Biochemist: How does a nanobody grip a site that mixes charged and nonpolar chemistry? On this MarR family DNA-binding transcriptional regulator from Actinomycetes, an arginine-rich helix lies beside hydrophobic strand residues and an acidic loop.

The target is: MISAADLPAPGIVDPGADPATEAWQRIRAIAHNPAAMAAFHRLVHDTGLPLAALRALLVLPVDEAIPMRDLARRLRCDTSYVTSLVDTLEKHGLASRQAHATDRRIKVIVLTPTGRRMARRAQIADNTPPEVFAQLTAREVTALRDLLRKIGAETA

The starting nanobody is: QWQLVESGGGLVQAGGSLRLSCTASGFTVSGHFMGWYRQTAGNEREWVAFILKGGIPLYADSVKGRFTISRDNAKNTVYLQMNSLKPEDTAVYYCAADDDGGVDSDGYIKTYWGQGTPVTVSS

Folding the sequences together gives this model.
């Protein structure tokens, strides 16, 4: 029986594993490395905005209002957390609560012009590849993308 | 090329009204996030009222209930109706439009500005 002390720690790569297992371990290690979020963390540092506020901007629509419950669903959190988050966004001038156009009892969230510009910056930072991708040539990046497309079977 | 031409500014007594106009060329106003900023001496421009692509208006707290933004797609023009004007509304008013198609070299949304129209509200 293999003891717990013999198992690699979570997120560790085992070079002795078969190629598919090792590839999975390496993908997981890159994704979970704090360096993968470096561009986003630089944005947090440069703006002084809370990380949670910047992440909420990634899911808020820039061109329309969204009901509070729909935001809670997108963030997979309860309504009380969404209220606190929206309070923070309003405090920083990034969003505004408005009454719904057809039902004044429903509260919706709209990005302010400041919030809209910040949402675009957050989106750019979120889509910035980790620095480790610079170790690959352009051909290798294209090959990696094509392989991930092959196994991803994603909705795009 | 994108241009924004503002008009309608001027001198008005407190409690009065003005209507600002912003006529766009090079793009359609209905397809863009557009609206108005204002700037007082020594301060940064601050947003006042905007209209979303879907037509939903958004107002800064300081003007809510007094200002109304609207658009006329046939004239390719956005209006700001300013009622119950106060001396603190005195500023240069700028029309602004965002180009959703990209960002500038610094990662900001490209924003196009009018030249500004001065509004003075006397007591």
């Amino acid at each position: 029986m293999i003891s717990a002390a013999d198992l690699p720690a979570p997120g560790i790569v085992d070079p002795g594993a078969d190629p598919a297992t090792e590839a999975w371990q390496r993908i997981r290690a890159i994704a979970h490395n704090p360096a993968a979020m470096a561009a986003f963390h630089r944005l947090v540092h440069d703006t002084g905005l809370p990380l949670a506020a910047l992440r909420a901007l990634l899911v808020l629509p820039v061109d329309e209002a969204i009901p509070m419950r729909d935001l809670a669903r997108r963030l997979r959190c309860d309504t009380s957390y969404v209220t606190s988050l929206v309070d923070t966004l309003e405090k920083h001038g990034l969003a505004s609560r408005q009454a719904h156009a057809t039902d004044r009892r429903i509260k919706v969230i709209v990005l302010t012009p400041t919030g809209r510009r910040m949402a675009r910056r957050a989106q750019i930072a979120d889509n910035t590849p980790p620095e480790v991708f610079a170790q690959l040539t352009a051909r290798e990046v294209t090959a990696l993308r094509d392989l991930l497309r092959k196994i991803g079977a994603e909705t795009a | 090329q994108w241009q924004l031409v503002e008009s309608g500014g001027g001198l008005v007594q407190a409690g009065g009204s003005l209507r600002l106009s912003c006529t766009a060329s090079g793009f359609t106003v209905s397809g863009h996030f557009m609206g108005w900023y204002r700037q007082t001496a020594g301060n940064e421009r601050e947003w006042v009222a905007f209209i979303l692509k879907g037509g939903i208006p958004l107002y800064a707290d300081s003007v809510k209930g007094r200002f109304t933004i609207s658009r006329d797609n046939a004239k390719n023009t956005v209006y700001l109706q300013m009622n119950s004007l106060k001396p603190e509304d005195t500023a240069v008013y700028y029309c602004a439009a965002d180009d959703d198609g990209g960002v500038d070299s610094d990662g900001y949304i490209k924003t196009y500005w009018g030249q500004g129209t001065p509004v003075t509200v006397s007591s």

Structural biologist: Every structure and effect here comes from computational prediction, not measurement. Numbering is sequential along each chain, without an antibody scheme. Initially, binder Phe33, Trp47 and Phe50 surround target Pro113. Binder Asp98 and Asp100 form salt bridges with target Arg116, and binder Lys53 pairs with target Asp63.

Biochemist: With that as the baseline, what do L52F, L58V, D98F and I109V do together?

Structural biologist: The mutant is predicted to be strongly deleterious. In the baseline, both CDR2 leucines touch target Val110, while Asp98 and Ile109 in CDR3 engage target Arg116. D98F removes a salt-bridging charge, but without a reliable pose or separate changes, the cause stays open.

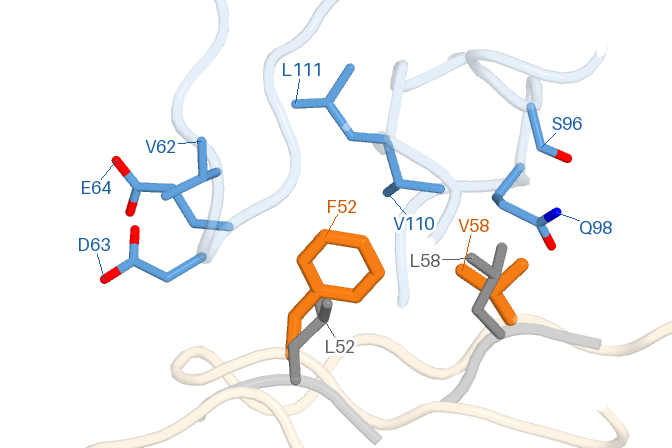
L52F and L58V near target Glu64 and Val110, with old side chains gray, new ones orange and target residues blue. Each close-up shows one of several predicted models, with close polar atoms joined by dashes; only those that persist from model to model count as bonds in the text.

Biochemist: What about F33L, in CDR1?

Structural biologist: It underperforms badly in silico. Binder Phe33 rests against target Pro113 and Arg116, and the mutant cannot be placed confidently. Aromatic faces stack well on proline and arginine, so hydrophobicity alone may be insufficient.

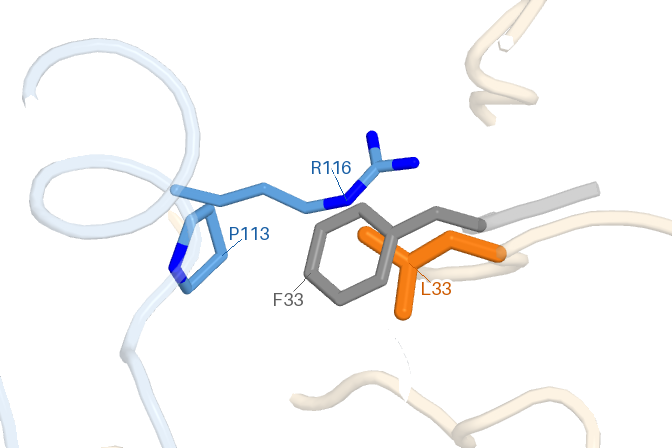
F33L beside target Pro113 and Arg116.

Biochemist: And D98E, in CDR3?

Structural biologist: That is computed to be unfavorable. Glutamate keeps the charge that pairs with target Arg116 but adds a methylene. Reach may matter, though no dependable pose emerges to confirm it.

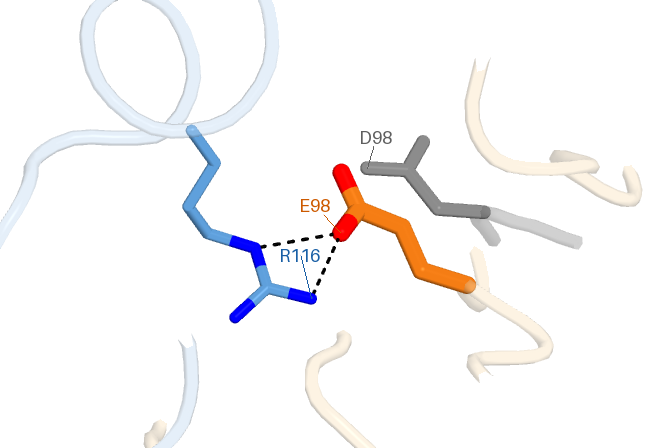
D98E beside target Arg116.

Biochemist: How do G54H, I56Y, G107F and I109E fare?

Structural biologist: They are predicted to be very harmful. In the baseline's CDR2, Gly54 has no consistent contact and Ile56 grazes target Ala65. In CDR3, Gly107 skims target Arg121 and Ile124, and Ile109 lies against target Arg116 and Arg120. Replacing glycines could strain the loops, but the mutant's placement is too uncertain to tell.

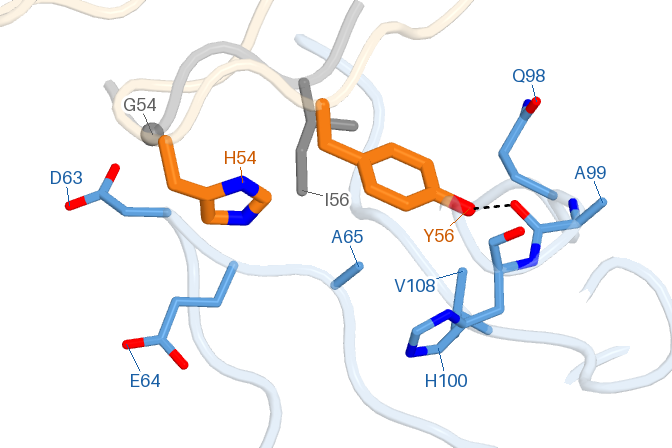
I56Y and G54H near target Asp63, Ala65 and Gln98.

Biochemist: What does I56M do?

Structural biologist: It outperforms the starting design in silico and becomes the baseline. Where isoleucine only brushes target Ala65, methionine packs against target Gln98. Its longer, unbranched chain probably reaches the strand more easily.

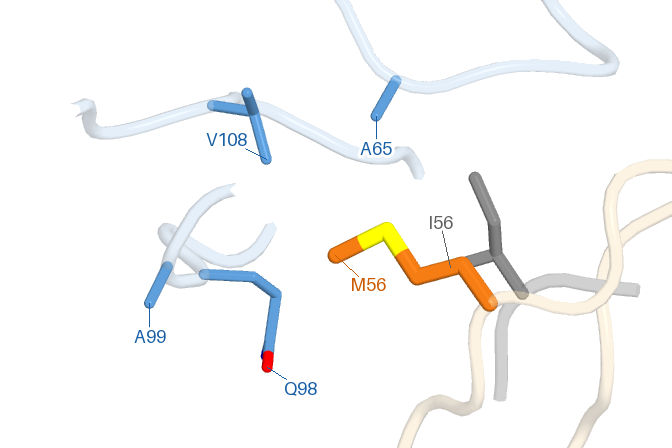
I56M near target Ala65 and Gln98.

Biochemist: And F33V?

Structural biologist: This change is predicted to be deleterious. Valine keeps contact with target Arg116 but trades Pro113 for Asp63. Binder Phe50 and Leu58 pick up target Thr112 and Ser96, respectively, apparently without making up for the lost ring.

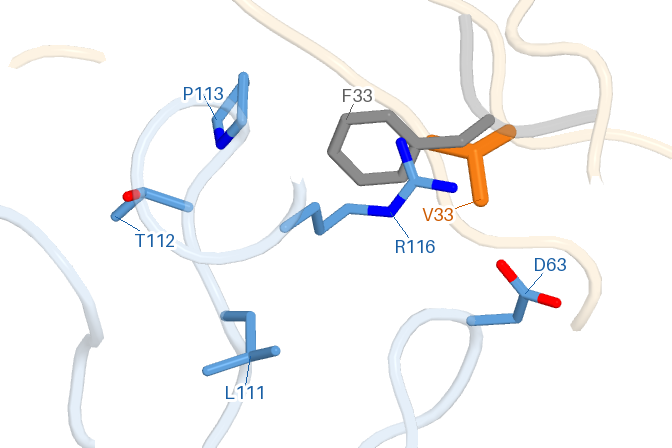
F33V among target Asp63, Pro113 and Arg116.

Biochemist: What happens with K53D, in CDR2?

Structural biologist: It is computed to be highly unfavorable. Lysine packs against target Asp63 and forms a salt bridge, whereas aspartate hardly reaches it. Attraction has likely turned into repulsion.

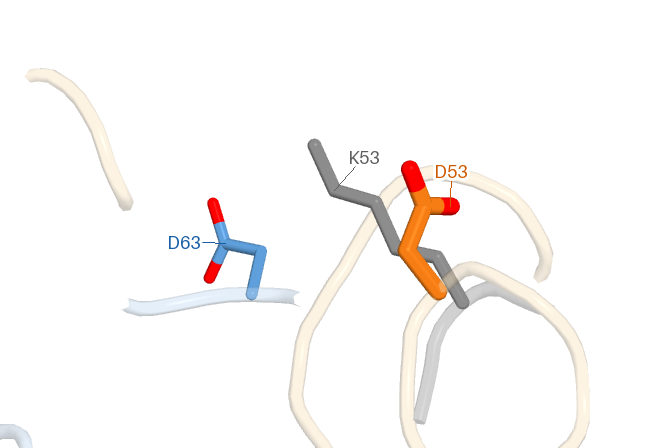
K53D beside target Asp63.

Biochemist: How about F33S, L52R, M56R and Y108F?

Structural biologist: That mutant underperforms by a wide margin in silico and has no trustworthy pose. The replaced residues pack against target Pro113, Val110, Gln98 and Arg121, respectively. Putting serine and arginine against nonpolar surface may be costly, but no change is isolated.

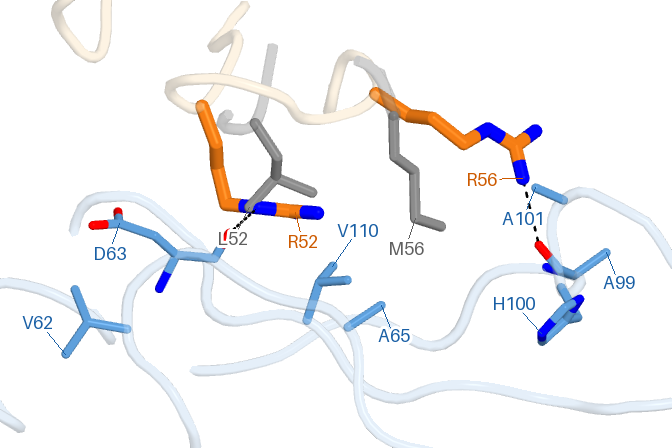
L52R and M56R near target Asp63, Ala65 and Val110.

Biochemist: And F33S, L52F, M56L and Y108F?

Structural biologist: The combination is predicted to be harmful. Binder Ser33 hydrogen-bonds to target Asp63 instead of covering Pro113 and Arg116. Binder Phe52 spans target Asp63, Val110 and Arg116; Leu56 moves from target Gln98 to Val110; and Phe108 stays on target Arg121. The added packing seems not to offset the losses.

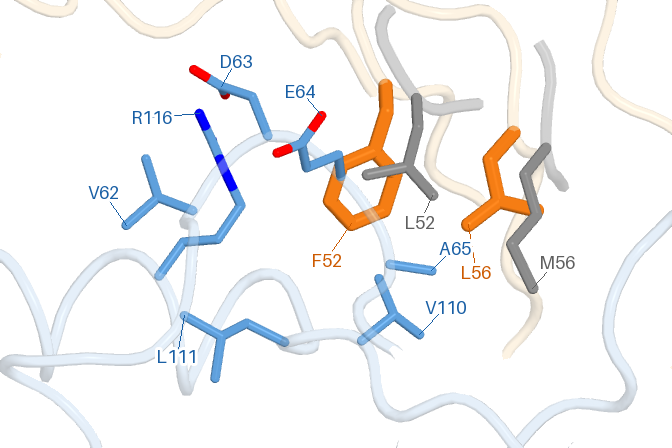
L52F and M56L near target Asp63, Val110 and Arg116.

Biochemist: What does F33T give?

Structural biologist: It underperforms the baseline in silico. Threonine hydrogen-bonds to target Asp63 and still touches Arg116 but, like valine, gives up Pro113. A polar contact appears to be a poor substitute.

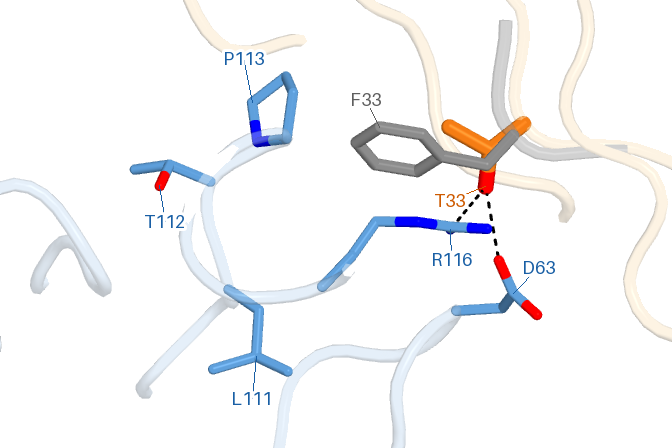
F33T among target Asp63, Pro113 and Arg116.

Biochemist: And F33E?

Structural biologist: That is predicted to be severely deleterious, with no credible pose. Although target Arg116 is nearby, a carboxylate is presumably ill suited to replace a ring lying on target Pro113.

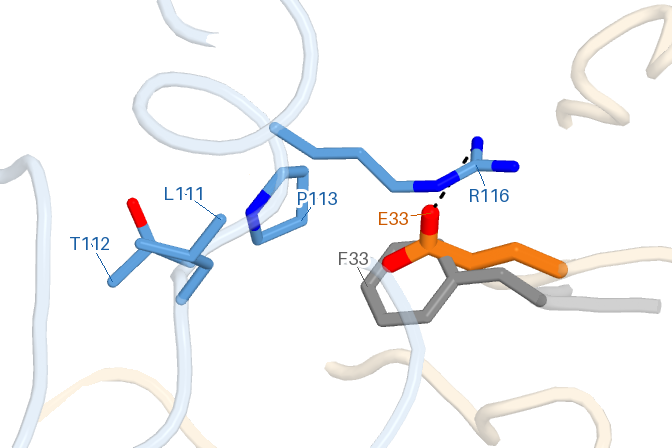
F33E beside target Pro113 and Arg116.

Biochemist: What about L58Y, in CDR2?

Structural biologist: It is computed to be favorable and joins I56M in the baseline. With Met56 present, Leu58 only skims the target, whereas tyrosine packs against target Ala65, Gln98 and Val110, plausibly because its ring fills more space. Binder Tyr37 gains target Pro113, and Phe50 gains target Val110 and Thr112, although Met56 loses its contact with target Gln98.

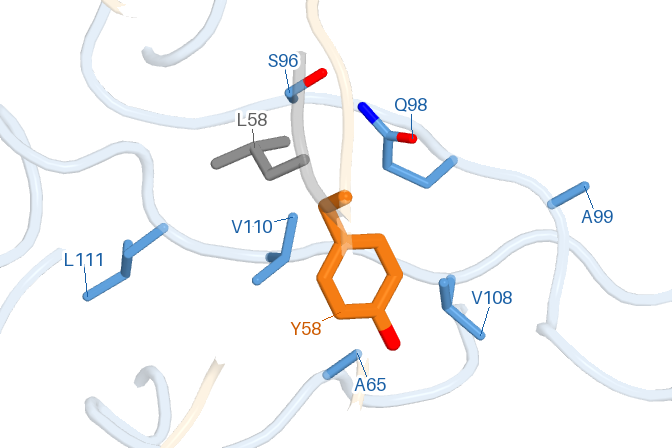
L58Y near target Ala65, Gln98 and Val110.

Biochemist: How do F33L, F50W, Y59N and Y108F fare?

Structural biologist: Together they are predicted to be very harmful, and the pose is unresolved. In the baseline, Phe50 covers target Val110, Thr112 and Pro113, Tyr59 makes a backbone hydrogen bond to target Gln98, and Tyr108 hydrogen-bonds to target Arg121. F33L is a suspect, given its effect alone, but a bulkier tryptophan or the missing hydroxyl at 108 could contribute.

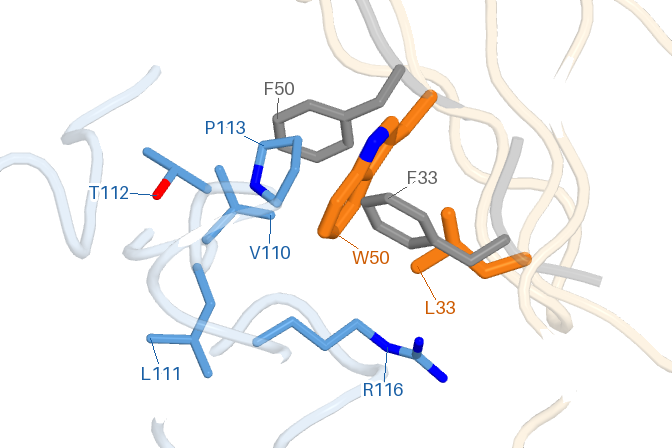
F50W and F33L near target Val110, Pro113 and Arg116.

Biochemist: And F33Y?

Structural biologist: It is computed to be unfavorable. Tyrosine retains the packing on target Pro113 and Arg116, so local contacts don't explain the result. Elsewhere, binder Tyr58 loses target Ala65 and binder Thr111 loses a hydrogen bond to target Arg117, suggesting that the hydroxyl shifts the fit.

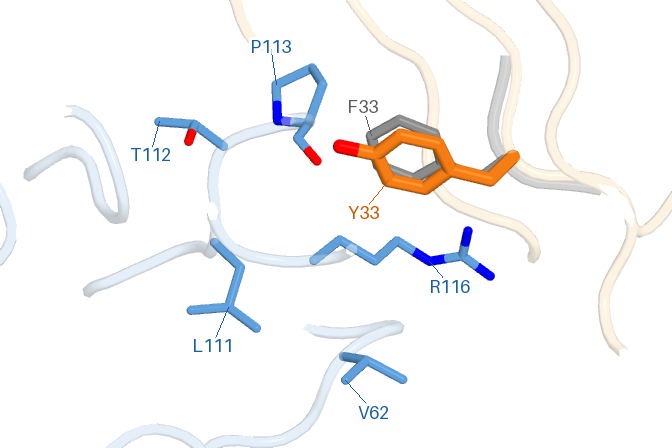
F33Y beside target Pro113 and Arg116.

Biochemist: What about G54S, M56S, Y59K and Y108R?

Structural biologist: This mutant is predicted to be beneficial and becomes the baseline. Binder Ser54, like glycine, has no stable contact, and Ser56 merely grazes target Ala101, against which Met56 packs in the previous baseline. Lys59 keeps the backbone hydrogen bond to target Gln98. Arg108 still lies against target Arg121 but loses the hydrogen bond and brings like charges together. Binder Ile109 gains target Arg117, while Leu52 loses target Asp63. These contacts don't readily explain the gain, and no single change can take credit.

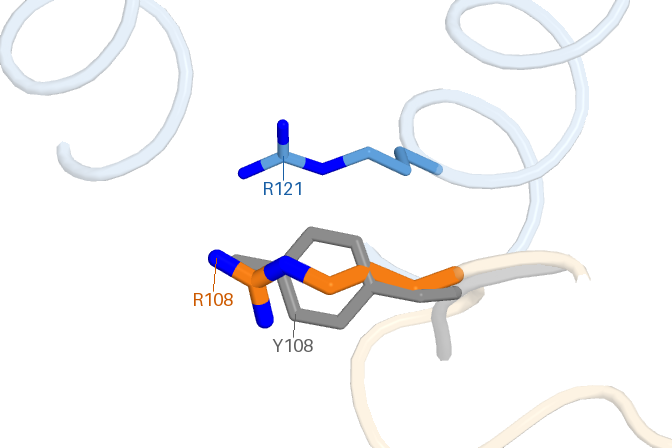
Y108R beside target Arg121.

Biochemist: Which design is best overall?

Structural biologist: The one carrying G54S, I56S, L58Y, Y59K and Y108R. It far outperforms the start in silico, with moderate confidence in its predicted interface.

Its sequence is: QWQLVESGGGLVQAGGSLRLSCTASGFTVSGHFMGWYRQTAGNEREWVAFILKSGSPYKADSVKGRFTISRDNAKNTVYLQMNSLKPEDTAVYYCAADDDGGVDSDGRIKTYWGQGTPVTVSS

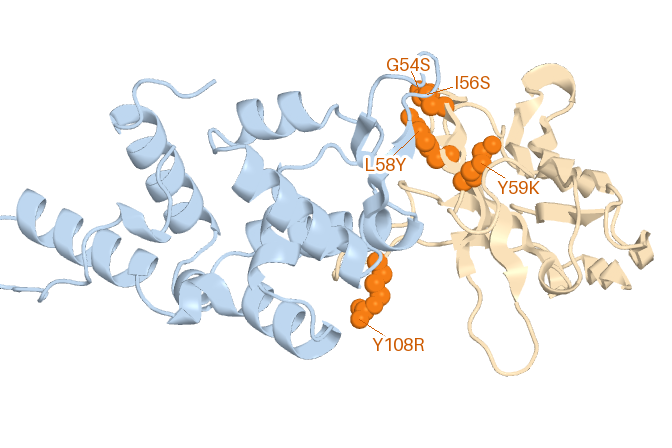
The final complex, with the target pale blue, the binder pale orange and side chains that differ from the start as orange spheres.

Biochemist: So what does this target want from a binder?

Structural biologist: The predictions favor an aromatic cluster around target Pro113: binder Phe33 and Phe50, with framework Tyr37 and Trp47. At position 33, phenylalanine beats every replacement tried, even tyrosine. Over target Val110, they favor binder Tyr58 alongside Leu52.

Around that core, the preferred design pairs binder Lys53 with target Asp63, and sets Asp98, Asp100 and the nonpolar Ile109 against the target's helical arginines. Binder positions 54, 56, 59 and 108 appear more adaptable. The predictions argue against replacing Phe33, placing an acid at 53 or lengthening the acid at 98.